Interviewer: The target is a DUF503 domain-containing protein from a candidate division WOR-3 bacterium, and the binder is a nanobody, each numbered sequentially along its chain.

Target: MTVNLLIIDCLCGNGHSLKDKRRFLNSLFAQLKKEFNISIVEIDYQDLWQRSKLAICFVNNSSENSFKTKNNLLKFLENYPNFTILDYHYQKLY

Starting nanobody: QVQLAESGGGLVQAGGSLRLSCAASGRTFDLNAMGWFRQAPGKERDFVAGINLRDGATYYADSVKGRFTITRDNYKNTLYLQMDSLKPEDTAVYYCKGRGYDSATDDYYQVWGQGTLVTVSS

Backbone model:
Amino acid sequence: MTVNLLIIDCLCGNGHSLKDKRRFLNSLFAQLKKEFNISIVEIDYQDLWQRSKLAICFVNNSSENSFKTKNNLLKFLENYPNFTILDYHYQKLY
Amino acid sequence: QVQLAESGGGLVQAGGSLRLSCAASGRTFDLNAMGWFRQAPGKERDFVAGINLRDGATYYADSVKGRFTITRDNYKNTLYLQMDSLKPEDTAVYYCKGRGYDSATDDYYQVWGQGTLVTVSS
């Protein structure tokens, strides 16, 4: 069993308000949860219109599967329209 | 492997200008994005400016918009940060960063330069 944390520092959407960012993030979170068995939340920059820091947590049954899920999450995000990864950090917690 | 080397840091008076360079070498074809981050004393490393290498789109932290300009020389694999109207608050170690994808291993990776110090005196 592995417990994994992926932190994403990012730019979200082309919005001009916090409502626009929230709408964008809600759609992104819904699509991520359809493809992946994850928990996700915004953990910083809640007051900025286009900046966000996201925390993604997931469990897996092996380190190999955990790395595969991490790379698939990054691939999904790299190809998501109007989403730009600025930095990320991956950590196996357990 | 990709390697990044920054240059152009130094001491400058408030209101002055400075231009940072970041030379990329090695497997530079892997790179999808590049950018600049900075770390002031006692603070976490934070985003300054970035460029998407596929379409050339640029993006900036709100604190530097209108003062800093990121550009890339397509032939030299070199990233630039033009810093104008410098303030003491811009004092930090500036790091060049790249994000790449290795298609042979299906693996995303990040690389950082060693950093270059910028000091803005009042």
């Amino acid at each position: 069993m592995t417990v994994n944390l992926l932190i994403i520092d990012c730019l979200c959407g082309n919005g001009h308000s916090l409502k626009d960012k929230r709408r964008f993030l809600n759609s992104l979170f819904a699509q991520l949860k359809k493809e992946f068995n994850i928990s996700i939340v915004e953990i910083d920059y809640q007051d900025l219109w286009q900046r966000s820091k996201l925390a993604i947590c997931f469990v897996n049954n092996s380190s190999e599967n955990s790395f595969k899920t991490k790379n698939n999450l990054l691939k999904f995000l790299e190809n998501y329209p109007n989403f730009t990864i600025l930095d990320y950090h991956y950590q196996k917690l357990y | 492997q990709v390697q990044l080397a920054e240059s152009g840091g130094g001491l400058v008076q408030a209101g002055g200008s400075l231009r940072l360079s970041c030379a990329a070498s090695g497997r530079t074809f892997d790179l999808n994005a590049m950018g600049w981050f900075r770390q002031a004393p006692g603070k976490e490393r934070d985003f300054v400016a970035g460029i998407n290498l596929r379409d050339g789109a640029t993006y900036y932290a709100d604190s530097v918009k209108g003062r800093f300009t990121i550009t890339r020389d397509n032939y030299k694999n070199t990233l630039y940060l033009q810093m104008d109207s410098l303030k003491p608050e811009d004092t930090a170690v500036y790091y060049c960063k790249g994000r790449g994808y290795d298609s042979a291993t299906d693996d995303y990776y990040q690389v950082w330069g060693q950093g270059t110090l910028v000091t803005v005196s009042s």

What does the site look like?

Designer: The target offers a helical face with K70, N71, L74, K75 and E78, and strands with D9, L11, R51 and F83 through Y88. The nanobody's CDR3 spans helix and strand, while its framework residues F37 and F47 rest against target L86, and its D46 pairs with target R51. Every structure and outcome here reflects a model's prediction, not a laboratory measurement.

Interviewer: Suppose the starting design acquires D107→E + Y108→F. Which way does binding move?

Designer: Downward, the model predicts. In CDR3, D107 forms a salt bridge with target K70 and a hydrogen bond with N71, which the longer glutamate loses. F108 still lies against the target helix. That points toward position 107, though the mutations aren't separated.

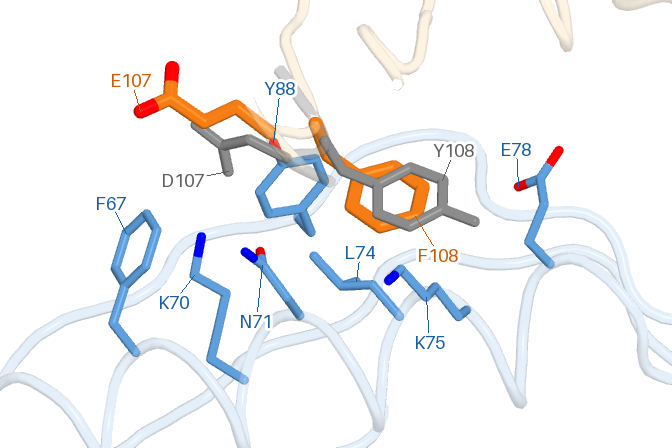
Y108→F and D107→E near target K70, N71, L74 and K75, with old side chains gray, new ones orange and target residues blue. Each close-up shows one of several predicted models, with close polar atoms joined by dashes; only those that persist from model to model count as bonds in the text.

Interviewer: Does R99→G damage the interface?

Designer: Yes, predicted binding suffers. This CDR3 arginine pairs with target E78, hydrogen-bonds to the I85 backbone and leans on I85 and Y88. Glycine keeps none of that and the pose shifts, suggesting that arginine ties helix and strand to the binder.

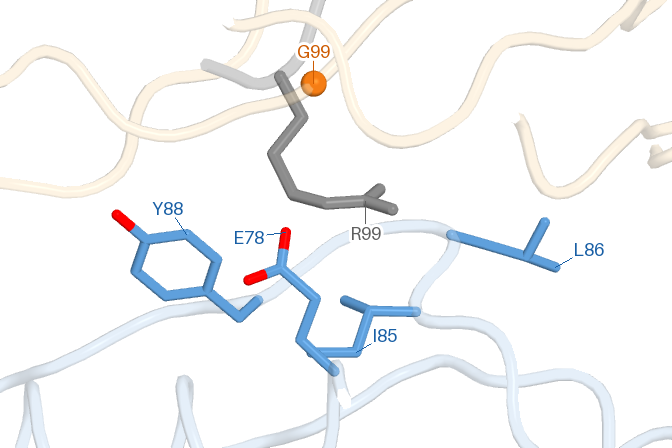
R99→G near target E78, I85, L86 and Y88.

Interviewer: Is the Y59→L + Y108→E variant a weaker or stronger partner?

Designer: Far weaker, by prediction. Y59 in CDR2 covers target L11 and T84, and Y108 covers L74 and K75. The variant has no reliable pose, so I can only infer that losing the rings, or putting a charge beside target L74, is costly.

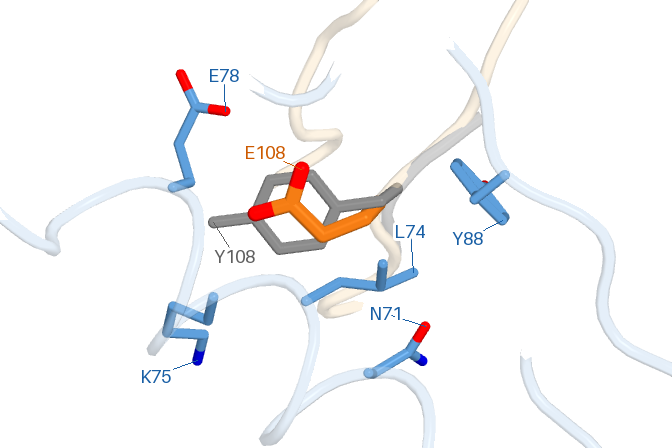
Y108→E near target N71, L74, K75 and E78.

Interviewer: Where would K97→Q + Y108→T take binding?

Designer: Sharply downward, in the prediction. K97 in CDR3 pairs with target D87 and hydrogen-bonds to the L86 backbone. Glutamine removes the charge while threonine removes the ring at 108. Again the model can't place the binder with confidence, and either mutation could be responsible.

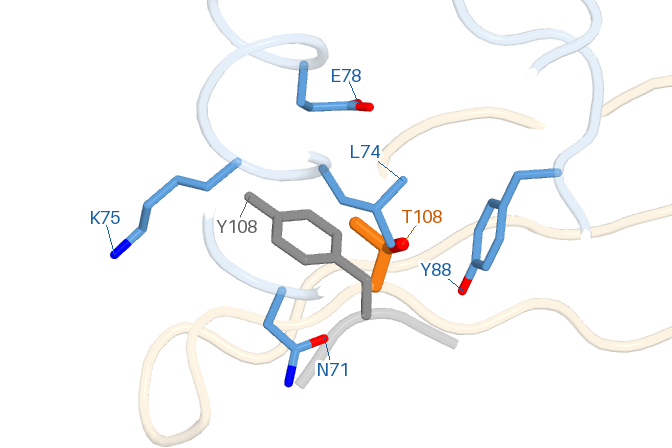
Y108→T, laid onto the earlier design's pose, near target L74, K75 and Y88.

Interviewer: Does K97→N alone hurt?

Designer: Yes, binding is expected to suffer. Asparagine makes no lasting contact with target L86 or D87, probably because it is too short. Binder R99 picks up a bond to the L86 backbone but loses its salt bridge with target E78.

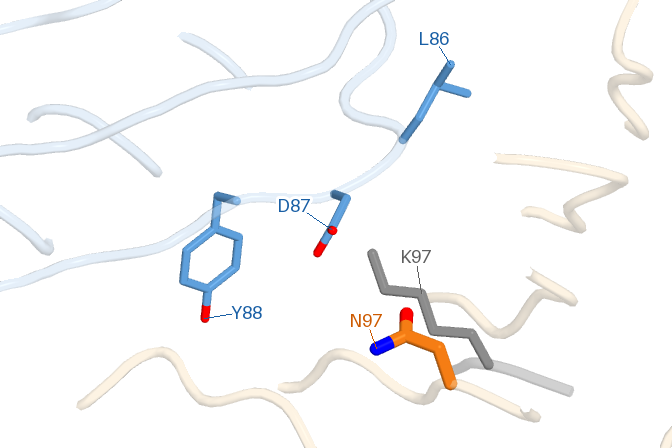
K97→N near target L86, D87 and Y88.

Interviewer: Is Y59→R + D106→S weaker or stronger?

Designer: Apparently neither, as modelled. R59 keeps touching target L11 but leaves T84. In CDR3, position 106 trades a salt bridge with target K75 for a backbone hydrogen bond to N71. The changes may be mild or may cancel, and the starting design remains the current lead.

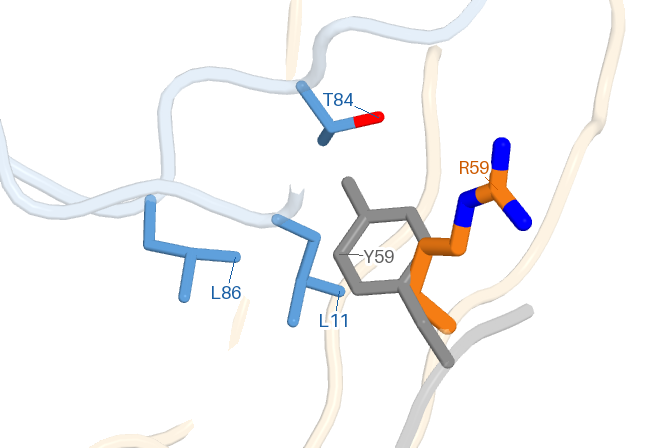
Y59→R near target L11, T84 and L86.

Interviewer: If the current lead acquires Y109→F, which way does binding go?

Designer: Upward, the model predicts, and this becomes the current lead. Either ring at this CDR3 position only grazes target Y88, and binder Q110 loses a hydrogen bond to target D87. The contacts don't explain the gain.

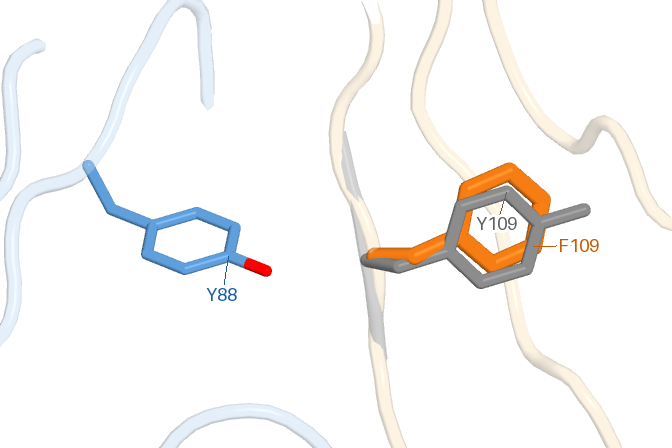
Y109→F near target Y88.

Interviewer: Does Y59→F + K97→L damage the interface?

Designer: Yes, predicted binding suffers badly. F59 preserves the contacts with target L11 and T84. L97 touches target D87 but can neither pair with its charge nor bond to the L86 backbone, making it the likelier cause.

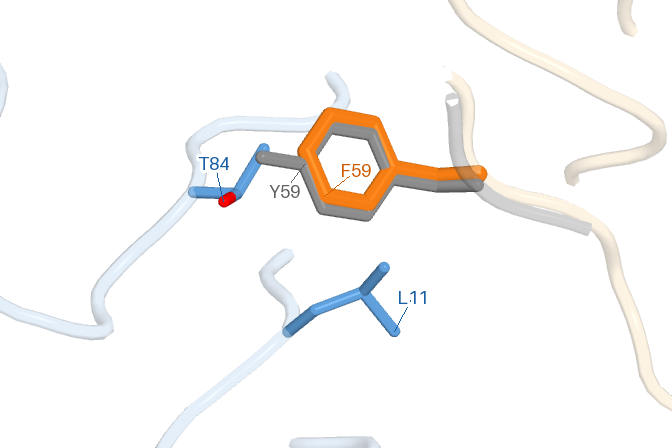
Y59→F near target L11 and T84.

Interviewer: Is D106→E + Y108→L a weaker or stronger partner?

Designer: Much weaker, it appears from the model. In the current lead, D106 has a backbone bond to target N71, which E106 merely brushes. L108 gives up target N71, K75 and the Y88 backbone bond, settling among L74, E78, I85 and Y88 as the pose shifts. Hydrophobicity alone may not replace a flat ring.

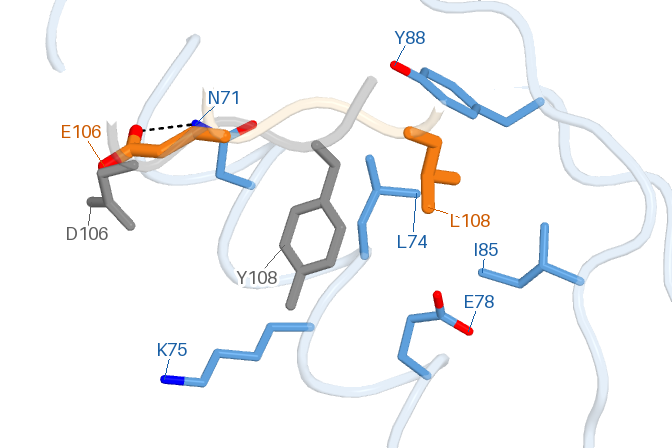
Y108→L and D106→E near target N71, L74, E78 and I85.

Interviewer: And where does binding go with Y108→G + Q110→W?

Designer: A long way down, by prediction. Glycine abandons the target helix. In CDR3, W110 contacts target D87 and Y88 but lacks glutamine's bond to the Y88 backbone. The pose moves, and binder D46 parts from target R51. Added bulk at the strand doesn't seem to compensate.

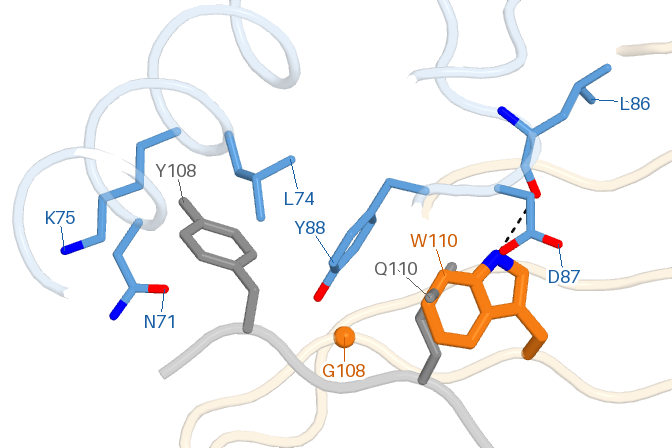
Y108→G and Q110→W near target L74, K75, D87 and Y88.

Interviewer: Does Y59→M + R99→L do harm?

Designer: Yes, a large loss is predicted. Methionine still covers target L11 and T84. L99 touches target Y88 but cannot supply the E78 salt bridge or the I85 backbone bond, so I suspect position 99.

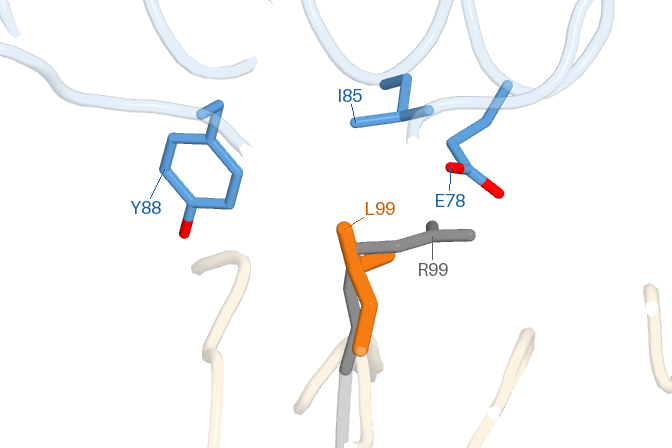
R99→L near target E78, I85 and Y88.

Interviewer: Is N32→I + N52→K weaker or stronger?

Designer: Stronger, the model indicates, so both mutations join the current lead. In CDR1, N32 hardly reaches target E78, while isoleucine sits against it. In CDR2, N52 has no stable contact, while lysine lies against target T84. Binder Y59 also gains target L86, and the Y108 backbone bonds to target N71. More nonpolar contact plausibly helps, but neither mutation is isolated.

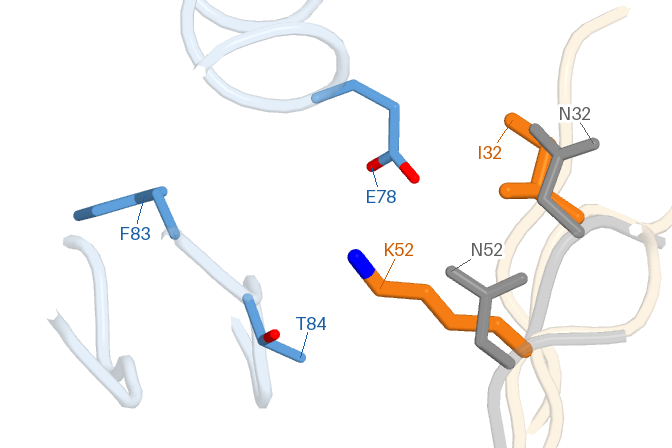
N52→K and N32→I near target E78, F83 and T84.

Interviewer: Suppose this lead acquires R99→I. Which way does binding move?

Designer: Downward, as computed. Isoleucine stays against target I85 but loses the bond to its backbone, along with the contacts to E78 and Y88. Nonpolar contact seems to be only part of arginine's job.

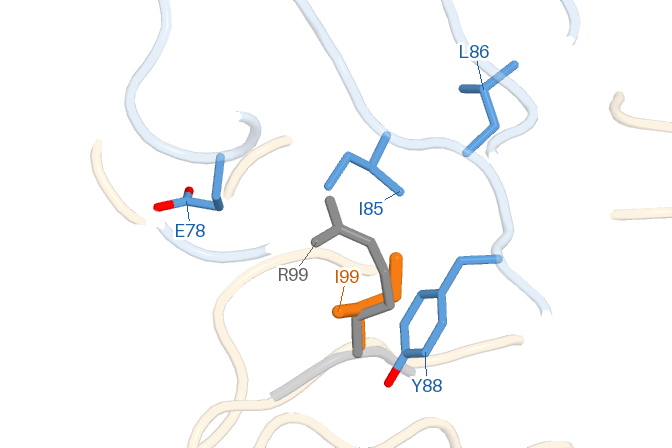
R99→I near target E78, I85, L86 and Y88.

Interviewer: Does K97→Y + D106→S damage the interface?

Designer: No, it is predicted to benefit binding, and both mutations are carried forward. Tyrosine gives up the salt bridge with target D87, but keeps a hydrogen bond to the L86 backbone and rests against L86 and D87. S106 preserves the backbone bond to target N71. The credit can't be divided, but position 97 apparently can do without a charge.

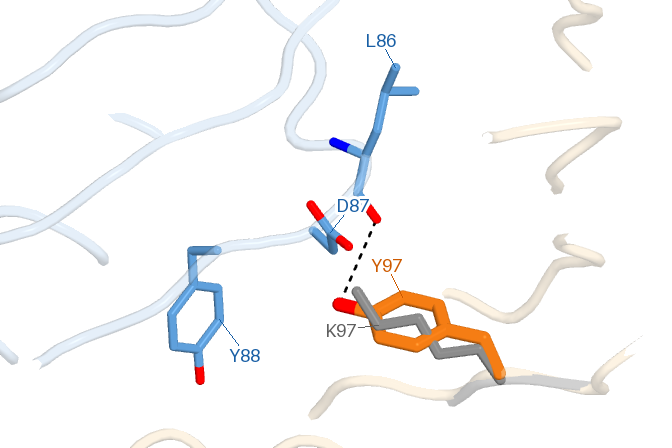
K97→Y near target L86, D87 and Y88.

Interviewer: Is R54→K + R99→T a weaker or stronger partner?

Designer: Weaker, according to the model. Neither residue at 54, in CDR2, engages the target steadily. T99 touches target L86 but loses E78 and I85. The pose shifts, with binder K52 taking up target E78 and binder D46 leaving target R51.

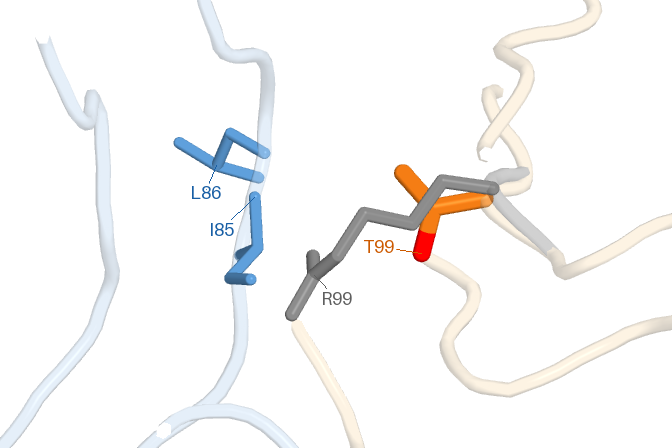
R99→T near target I85 and L86, with the old binder laid onto the new pose.

Interviewer: Which direction would K52→N + S106→D take binding?

Designer: Downward, the prediction says. Both restore starting residues. N52 loses target T84, and although D106 keeps its backbone bond to target N71, binder D107 and Y108 lose their bonds to that residue. Either reversal could contribute.

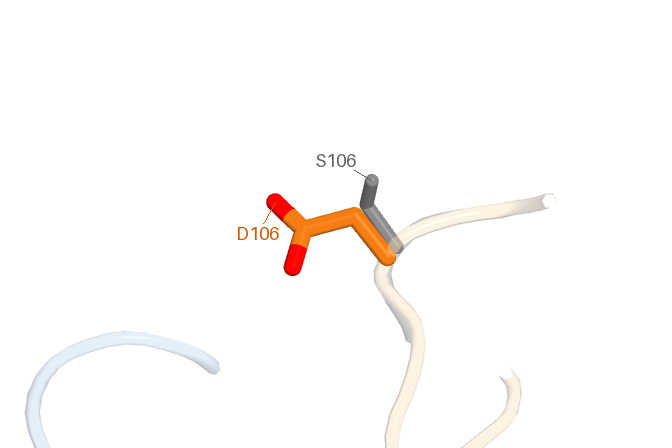
S106→D, with no target residue close enough to be drawn.

Interviewer: Does R99→H + Y108→H hurt?

Designer: Yes, the predicted loss is large. H108 keeps the helix contacts and adds a hydrogen bond to target N71. H99 hydrogen-bonds to target E78, but the salt bridge and I85 backbone bond go, and binder Y97 loses target L86. A shorter, mostly neutral histidine may be a poor substitute for arginine, though H108 could share the blame.

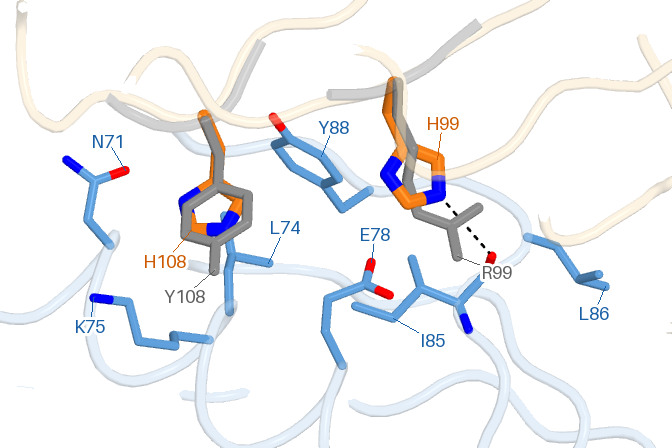
Y108→H and R99→H near target N71, L74, E78 and I85.

Interviewer: Is R54→K alone weaker or stronger?

Designer: Apparently neither, in the model, and the current lead stays. Position 54 still has no lasting target contact. This suggests R99→T drives the loss when the two are combined.

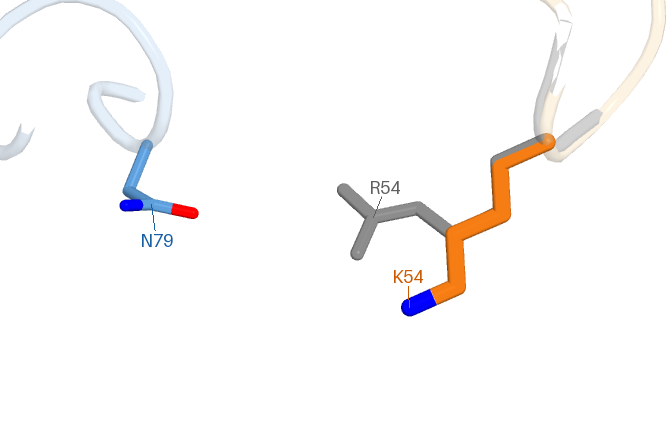
R54→K near target N79.

Interviewer: With Y97 and S106 now in the current lead, where does R99→I move binding?

Designer: Downward again, by prediction. Isoleucine loses target E78 and only skims I85, L86 and Y88. Binder Y97 turns from target L86 to bond with D87, and binder D107 loses target K70, so arginine may also help position its neighbors.

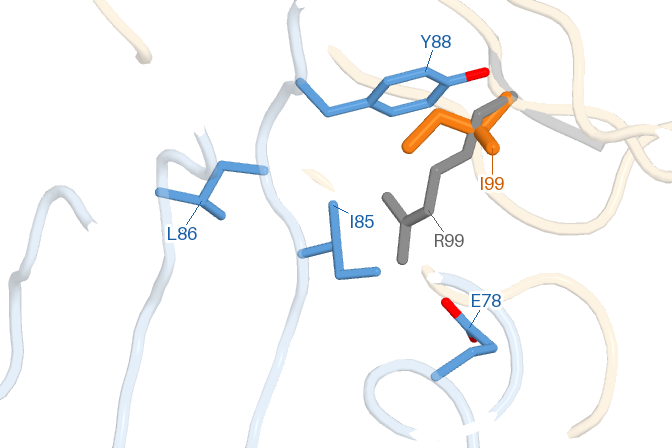
R99→I near target E78, I85, L86 and Y88.

Interviewer: Which design comes out best overall?

Designer: The one carrying N32→I + N52→K + K97→Y + D106→S + Y109→F. It has a confidently modelled interface and is predicted to bind far better than the start.

Its sequence is: QVQLAESGGGLVQAGGSLRLSCAASGRTFDLIAMGWFRQAPGKERDFVAGIKLRDGATYYADSVKGRFTITRDNYKNTLYLQMDSLKPEDTAVYYCYGRGYDSATSDYFQVWGQGTLVTVSS

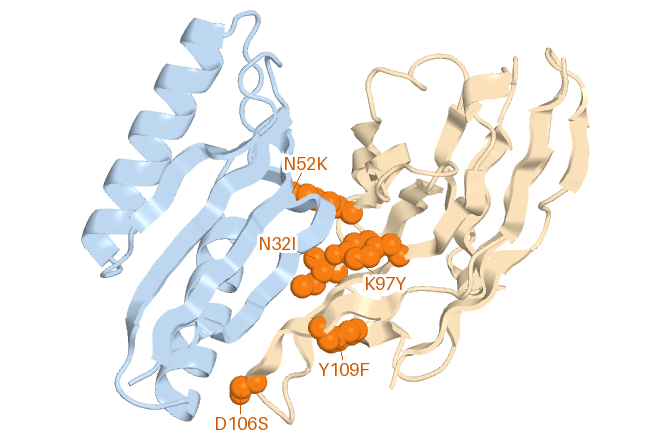
The whole final complex, with the target pale blue, the binder pale orange and side chains that differ from the start as orange spheres.

Interviewer: So what does this target want from a binder?

Designer: The predictions favor arginine at binder position 99, pairing with target E78 and bonding to the I85 backbone. At 97 they favor a long hydrogen-bond donor, tyrosine or lysine, that reaches the target L86 backbone. On the helix side they favor Y108 over target L74 and K75, and D107 beside K70 and N71, although those positions change only alongside other mutations.

Around that core, the best design places I32 against target E78, K52 against T84, Y59 across L11, T84 and L86, and Q110 along Y88. Its framework F37 and F47 cover target L86, and its D46 pairs with target R51. It also keeps S106, which bonds through its backbone, and F109, whose predicted benefit is unexplained.

The predictions argue against replacing R99 and against short or purely aliphatic residues at 97. Less directly, they discourage lengthening D107 or giving up the tyrosine at 108.